# A nanobody on a GYD domain-containing protein, read one residue at a time

The target is a bacterial GYD domain-containing protein, and the binder is a nanobody of 121 residues. The structures are computer models, and every statement about binding strength rests on a predicted interface rather than a measurement. Whether any of these designs binds in reality is unknown.

Target sequence: MATYTLLTHLTPDAVKSPTDMIRLEQAVADRIRKDCPEVRWLSSYAILGPCDYLDLFEAPDEMAAAKVAAIVRSFGHARTETWTAVPWERFKLVVATAA

Starting nanobody: QVQLVESGGGLVQAGGSLRLSCAASGFTISDFQAYWYRQAPGKEREWVAAITYDGGNTRYADSVKGRFTISRDNAKNTVYLQMNSLKPEDTAVYYCNVNTLKLREPPDDYWGQGTQVTVSA

The predicted pose of the binder on its target:
């Protein structure tokens, strides 16, 4: 299992009301729950900056992470970025072995 | 009080079988994705298997595919792991995890205390 960060950028016309936004996100979550059993959600944030949402999840490989991104994009006017993330404690072990 | 309790671990000879159970109390498991993880001594915890909240889809790590089966009985509030053709490398503490996928929200995430599985050569 590796950690992935999903950044979501909603288009200006993606939703017309707060209620539509909540309904859309529920539908996306339901689809991920149904189709991505291998994915474990860690945390989610609304971002007051260069993107709208930041989500952290675990998945066994990049293909599982790509499936999550594809599902999110299939629902509407959003683009996504997916980043591989290494927890700091694991990263310290890699650094300790790099001479 | 929310609790997950694993059971069914023990000592078994290579080639044998065990069935692990993960019983939830204090909450209803039917809204949760369920997972099995394991941790061998001196190693990091690794993912073993996953099942959707309704049991409709399953996924397995390559190391256990074809030998292990995850299942659930939502009426009994319980998740299972059937482990067949056990190998010494399957020796580990096995942990049950349940997680609600709440996209854009913090998930509910619960872990059991683990059950020891030991496979002798």
């Amino acid at each position: 299992m590796a950690t992935y960060t999903l950044l979501t950028h909603l288009t200006p016309d993606a939703v017309k009301s707060p209620t539509d936004m909540i309904r859309l996100e529920q539908a996306v979550a339901d689809r991920i729950r149904k189709d991505c059993p291998e994915v474990r959600w860690l945390s989610s944030y609304a971002i007051l900056g260069p993107c709208d949402y930041l989500d952290l999840f675990e998945a066994p490989d990049e293909m599982a992470a790509a499936k999550v991104a594809a599902i999110v994009r299939s629902f509407g006017h959003a683009r996504t970025e997916t980043w591989t993330a290494v927890p700091w404690e694991r990263f310290k072990l890699v650094v300790a072995t790099a001479a | 009080q929310v609790q997950l309790v694993e059971s069914g671990g023990g000592l078994v000879q290579a080639g044998g079988s065990l069935r692990l159970s993960c019983a939830a109390s204090g909450f209803t498991i039917s809204d949760f994705q369920a997972y099995w993880y394991r941790q061998a001594p001196g190693k990091e915890r690794e993912w073993v298997a996953a099942i959707t909240y309704d049991g409709g889809n399953t996924r397995y790590a390559d190391s256990v595919k074809g030998r292990f089966t995850i299942s659930r009985d939502n009426a009994k509030n319980t998740v299972y792991l059937q482990m067949n053709s056990l190998k010494p490398e399957d020796t580990a503490v096995y942990y049950c995890n349940v997680n609600t996928l709440k996209l854009r929200e913090p998930p509910d995430d619960y872990w059991g205390q683990g059950t020891q599985v030991t496979v002798s050569a």

Residues are numbered sequentially along each chain, not by an antibody scheme.

## How the starting design sat

The nanobody's three loops covered a helix, the loop after it and the neighbouring strands of the target. Leu101 and Leu103 in CDR3 packed into a greasy patch that included the target's Ala29, Ile32 and Trp41. Around that patch lay charge: the binder's Arg104 paired with the target's Glu25 and Asp55, and its Asp109 with the target's Arg40. CDR2 lay over the target's Lys34, Pro37 and Glu38, while CDR1 reached Arg33, Val39 and Arg40. This was the first working design.

## CDR1 and CDR3 along the helix and strands

The first variant carried p.Asp31Glu, in CDR1, and its modelled interaction was about as strong as before. Asp31 had made a hydrogen bond to the target's Arg33 through its backbone, and Glu31 made no steady contact. The acid itself was retained, and the lost bond seems to have mattered little. The working design stayed as it was.

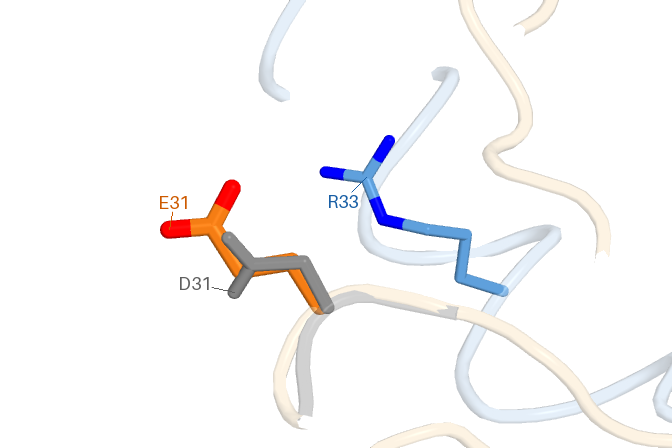
p.Asp31Glu near the target's Arg33, with the old side chain in gray, the new one in orange and the target's residue in blue. Dashes in these pictures mark polar contacts in a single prediction; the discussion ignores those that don't recur across predictions.

Next came p.Arg104Ser in CDR3, which left the predicted strength essentially unchanged, so it was not adopted. Arg104 had paired with the target's Glu25 and Asp55, packed on Tyr53 and bonded to Ser44 through its backbone. The short, uncharged Ser104 kept only packing on Glu25. The binder's neighbouring Leu103 gained a backbone hydrogen bond to Ser44, which may have offset part of the loss.

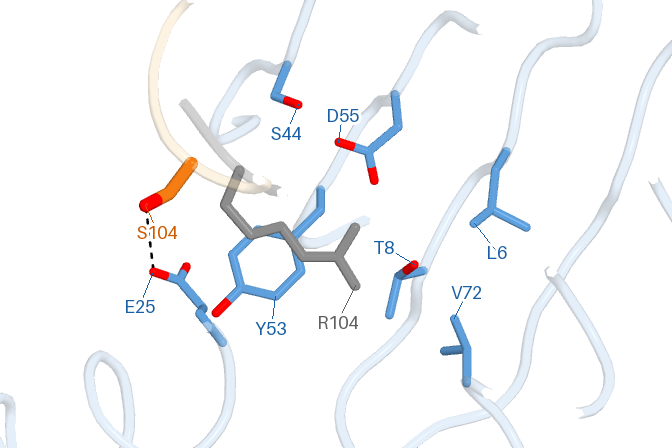
p.Arg104Ser among the target's Glu25, Ser44, Tyr53 and Asp55.

In CDR1, p.Tyr35Trp produced no real change in the modelled interaction, and Tyr35 stayed. Tyr35 had bonded to the backbone of the target's Val39 and packed on Val39 and Arg40. Trp35 bonded to the backbone of Pro37 instead and kept only the packing on Arg40. One large aromatic side chain had replaced another, with one set of contacts roughly traded for a similar one.

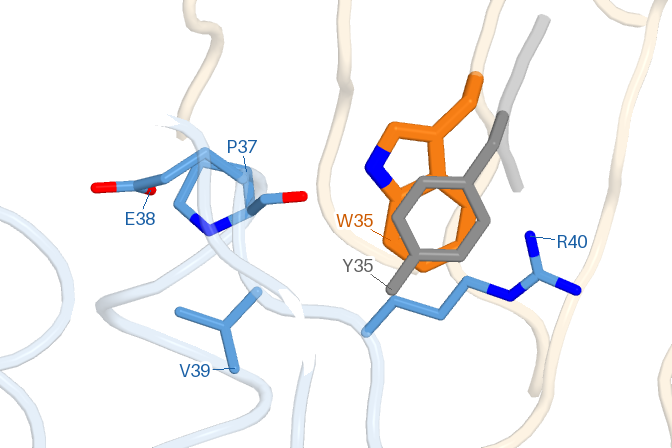
p.Tyr35Trp beside the target's Pro37, Glu38, Val39 and Arg40.

The variant p.Asn97Asp, at the start of CDR3, was predicted to bind about as well as the working design, which was kept. Asn97 had hardly touched the target's Arg40, whereas Asp97 formed a salt bridge with it. The binder's Asp109 already paired with that arginine, so a second acid may have been largely redundant.

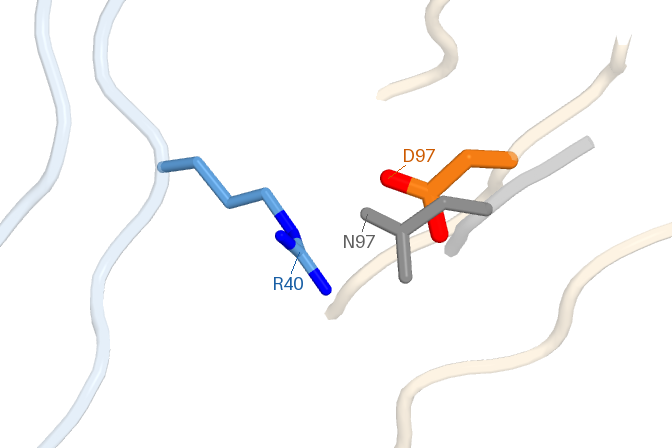
p.Asn97Asp facing the target's Arg40.

A second substitution at position 104, p.Arg104Ile, also left the computed strength level, and the working design did not change. Ile104 could not pair with Glu25 or Asp55, but it still packed on the target's Tyr53. That greasy contact may have helped, though the contacts do not fully explain why losing two charge pairs cost so little.

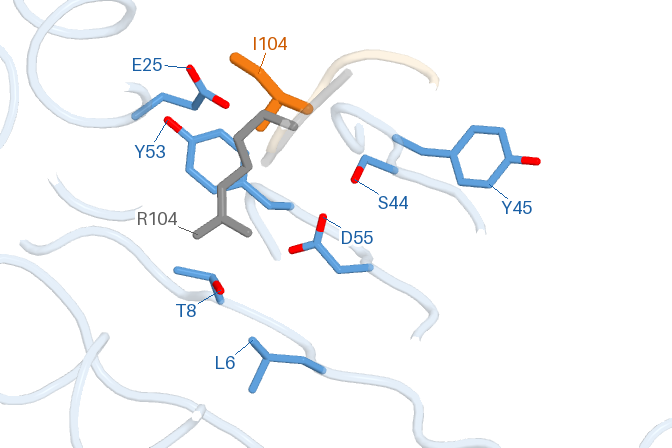
p.Arg104Ile near the target's Glu25, Ser44, Tyr53 and Asp55.

## CDR2 and the far end of CDR3

With p.Thr58Arg, in CDR2, the modelled interaction again held steady, and Thr58 remained. Thr58 had only grazed the target's Pro37, and Arg58 found no steady partner. Elsewhere, the binder's Arg45 came close to the target's Arg40, a pairing of like charges. With so little contact at position 58 before or after, a small effect is unsurprising.

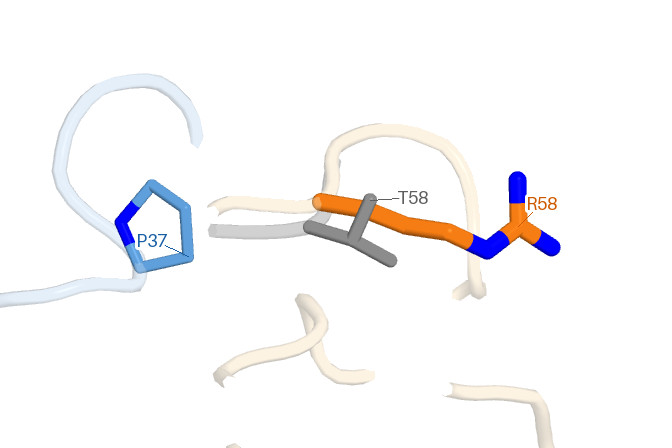
p.Thr58Arg near the target's Pro37.

In the variant p.Pro107Val, late in CDR3, the modelled interaction grew stronger, and Val107 was carried forward into the working design. Pro107 had packed on the target's Leu42 alone; Val107 packed on both Leu42 and Trp41. A greasy side chain suits these two greasy neighbours, and the added packing is a plausible source of the gain.

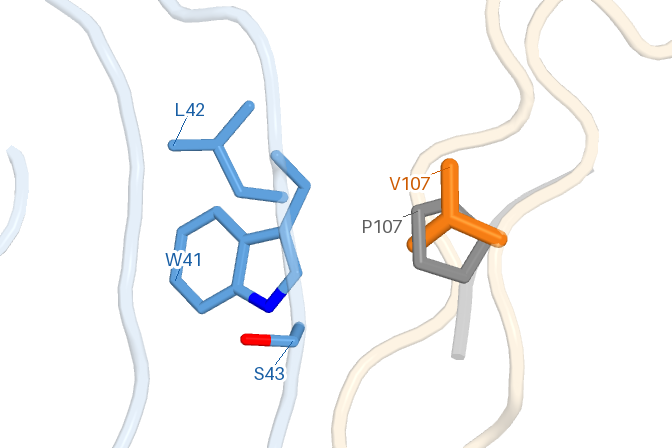
p.Pro107Val against the target's Trp41 and Leu42.

The mutation p.Arg104Ser was then made again, this time alongside Val107, and the predicted interaction became weaker. It was not kept. In this working design Arg104 also hydrogen-bonded to the target's Thr8, in addition to its charge pairs with Glu25 and Asp55. Serine is too short and carries no charge to replace those pairs. No reliable model of the variant's complex emerged, so its new contacts cannot be read, and why the cost appeared only in this setting is unclear.

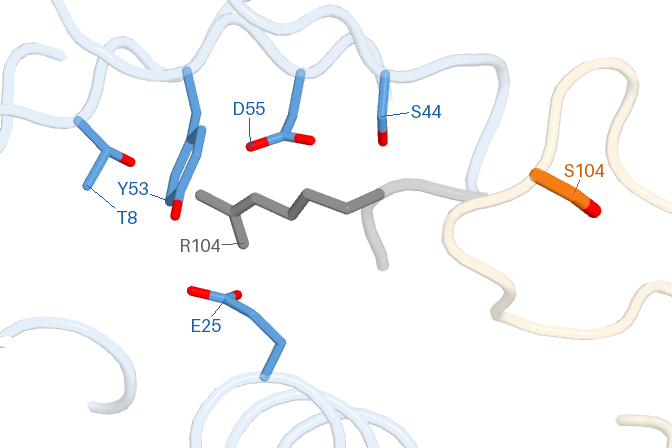
p.Arg104Ser, laid onto the earlier design's pose, near the target's Thr8, Glu25, Ser44, Tyr53 and Asp55.

## The body of CDR3

For p.Leu101Met, in the middle of CDR3, the computed strength barely moved, and Leu101 stayed. Leu101 had packed on the target's Ala29, Ile32, Arg33 and Trp41. Met101 gave up Ala29 and gained Val39, while the binder's Gln33 lost its packing on Arg33. Both side chains are greasy and similar in size, which fits the near-even result.

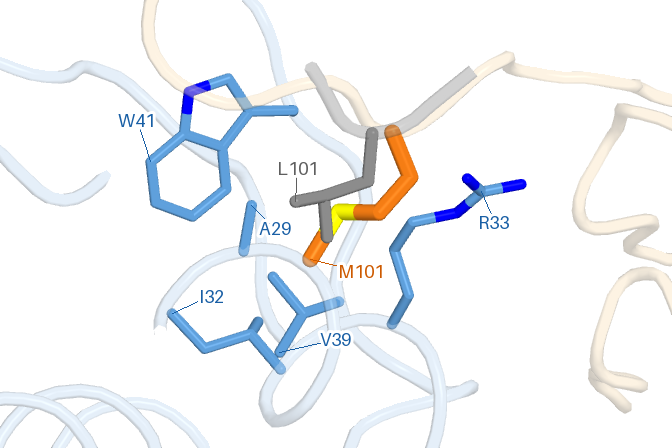
p.Leu101Met over the target's Ala29, Ile32, Arg33, Val39 and Trp41.

Two residues earlier, p.Asn99Tyr made the modelled interaction much weaker, and the working design kept Asn99. That side chain had packed on the target's Arg40 and bonded to the backbone of Trp41. Tyrosine is far bulkier, and it may not have fitted where asparagine had. The model gave no trustworthy pose for the variant, so this remains a guess.

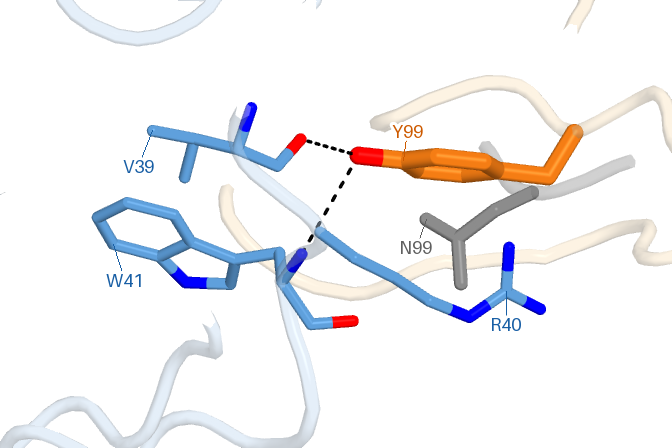
p.Asn99Tyr at the target's Val39, Arg40 and Trp41.

At the end of CDR3, p.Asp109Glu left the predicted interaction much as it was, and Asp109 was retained. Both acids formed a salt bridge with the target's Arg40. The binder's Tyr53 lost its packing on Lys34, with no clear penalty. Keeping the negative charge probably mattered more than the small difference in length.

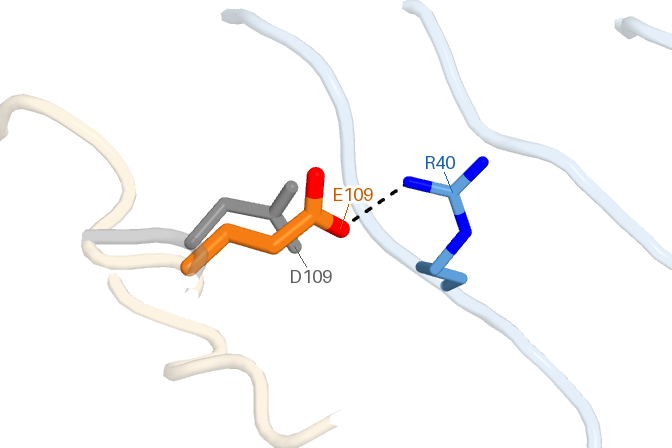
p.Asp109Glu paired with the target's Arg40.

## CDR2 over Glu38, CDR3 at Arg40

The variant p.Arg59Tyr, in CDR2, had a far weaker predicted interaction and was set aside. Arg59 had packed on the target's Pro37 and Glu38 and formed a salt bridge with Glu38, though it also sat near the like-charged Lys67. Tyrosine put a bulky ring there without the positive charge, which may have been hard to accommodate. No dependable pose was available to show where the ring went.

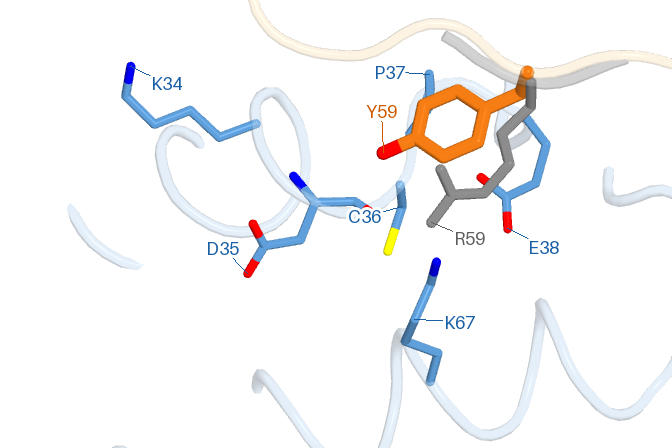
p.Arg59Tyr, laid onto the earlier design's pose, near the target's Pro37, Glu38 and Lys67.

A second change at position 109, p.Asp109Gly, weakened the modelled interaction, so the aspartate stayed. Gly109 has no side chain to pair with the target's Arg40, and the salt bridge vanished. The binder's Arg104 gained packing on Ser44, while its Leu101 lost Ala29. The missing charge is the likeliest reason for the drop, since glutamate, which kept it, had held level.

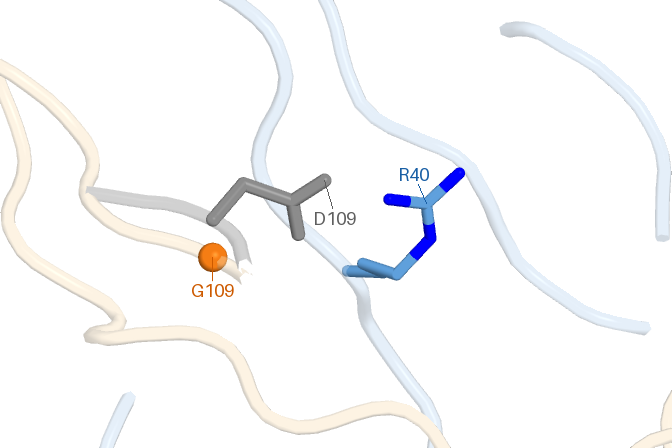
p.Asp109Gly near the target's Arg40.

Position 59 was changed again, by p.Arg59Gly, and the predicted interaction became much stronger; Gly59 joined the working design. The salt bridge with Glu38 disappeared, as did the closeness to Lys67, leaving only a light touch on Pro37. Tyrosine had also removed the charge, so charge alone cannot account for the gain. Lack of bulk is an explanation that fits both variants.

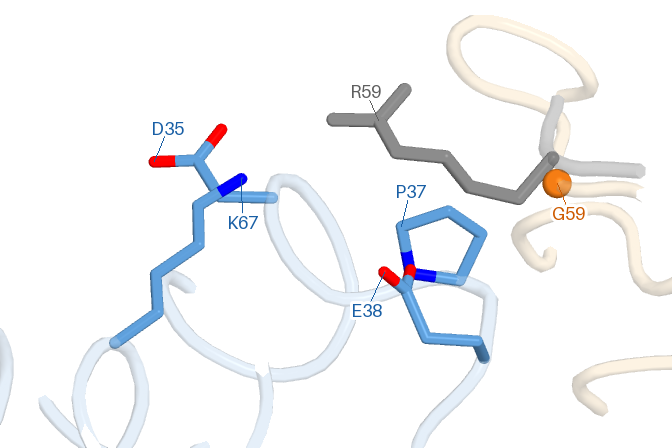
p.Arg59Gly near the target's Pro37, Glu38 and Lys67.

## CDR1 over the Pro37 loop

The variant p.Gln33Asn gave a weaker modelled interaction, and Gln33 was kept. Both side chains bonded to the backbone of the target's Arg33, but only glutamine also packed on that residue. Asparagine is shorter by one carbon, which may explain the lost packing.

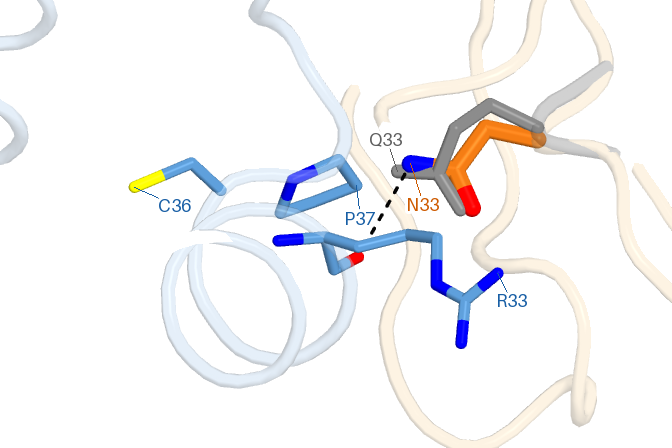
p.Gln33Asn beside the target's Arg33, Cys36 and Pro37.

With p.Tyr35Leu, the modelled interaction strengthened, and Leu35 entered the working design. Tyr35's contacts with Val39 and Arg40 gave way to packing on the target's Glu38. Around it, the binder's Gln33 packed on Pro37 and bonded to the backbone of Val39, and Leu101 gained Val39. There were losses too: Tyr37's bond to Arg40, Trp47's packing on Met1 and Asn99's bond to Trp41. The smaller leucine may have let its neighbours settle closer to the target.

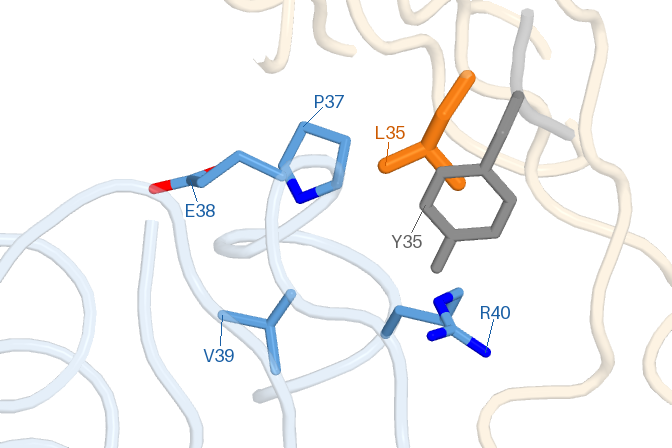
p.Tyr35Leu near the target's Pro37, Glu38, Val39 and Arg40.

## The finished interface

The last working design, p.Tyr35Leu/p.Arg59Gly/p.Pro107Val, was the best overall, with a much stronger predicted interaction than the starting nanobody.

Final nanobody: QVQLVESGGGLVQAGGSLRLSCAASGFTISDFQALWYRQAPGKEREWVAAITYDGGNTGYADSVKGRFTISRDNAKNTVYLQMNSLKPEDTAVYYCNVNTLKLREPVDDYWGQGTQVTVSA

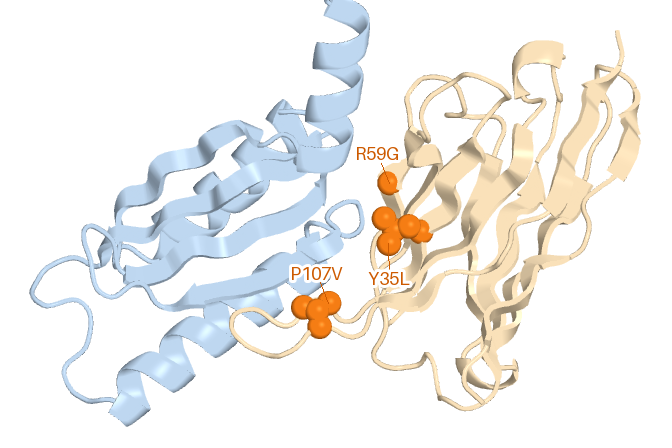
The whole final complex, with the target in pale blue, the binder in pale orange and the side chains that differ from the start as orange spheres.

## What this target wants from a binder

The predictions favor a greasy centre held in place by charge at its edges. Leu101 and Leu103 of the binder supply the centre, over the target's Ile32 and Trp41. Methionine served about as well at 101; position 103 was never varied. At 107, valine was preferred to proline beside Trp41.

At the edge, position 109 wants an acid for the target's Arg40: aspartate and glutamate were equivalent, and glycine was worse. A further acid at 97 added nothing. Arg104 is best kept for Glu25 and Asp55, with some doubt, because serine and isoleucine cost nothing in the starting design and serine hurt only once Val107 was present.

Over the Pro37 loop, size matters most. Position 59 favored glycine, with arginine behind it and tyrosine far behind. Position 35 favored leucine over tyrosine, while tryptophan had merely matched tyrosine in the earlier design. Position 33 wants the full length of glutamine. Tyrosine is also best avoided at 99, although asparagine's own contacts there had faded from the final model. Positions 31 and 58 tolerated the one change tried at each, so they offer little guidance.

The broader lesson is to judge a contact by what the whole interface does with it. Here, a salt bridge lost at 59 accompanied a large predicted gain, while one lost at 109 accompanied a predicted loss.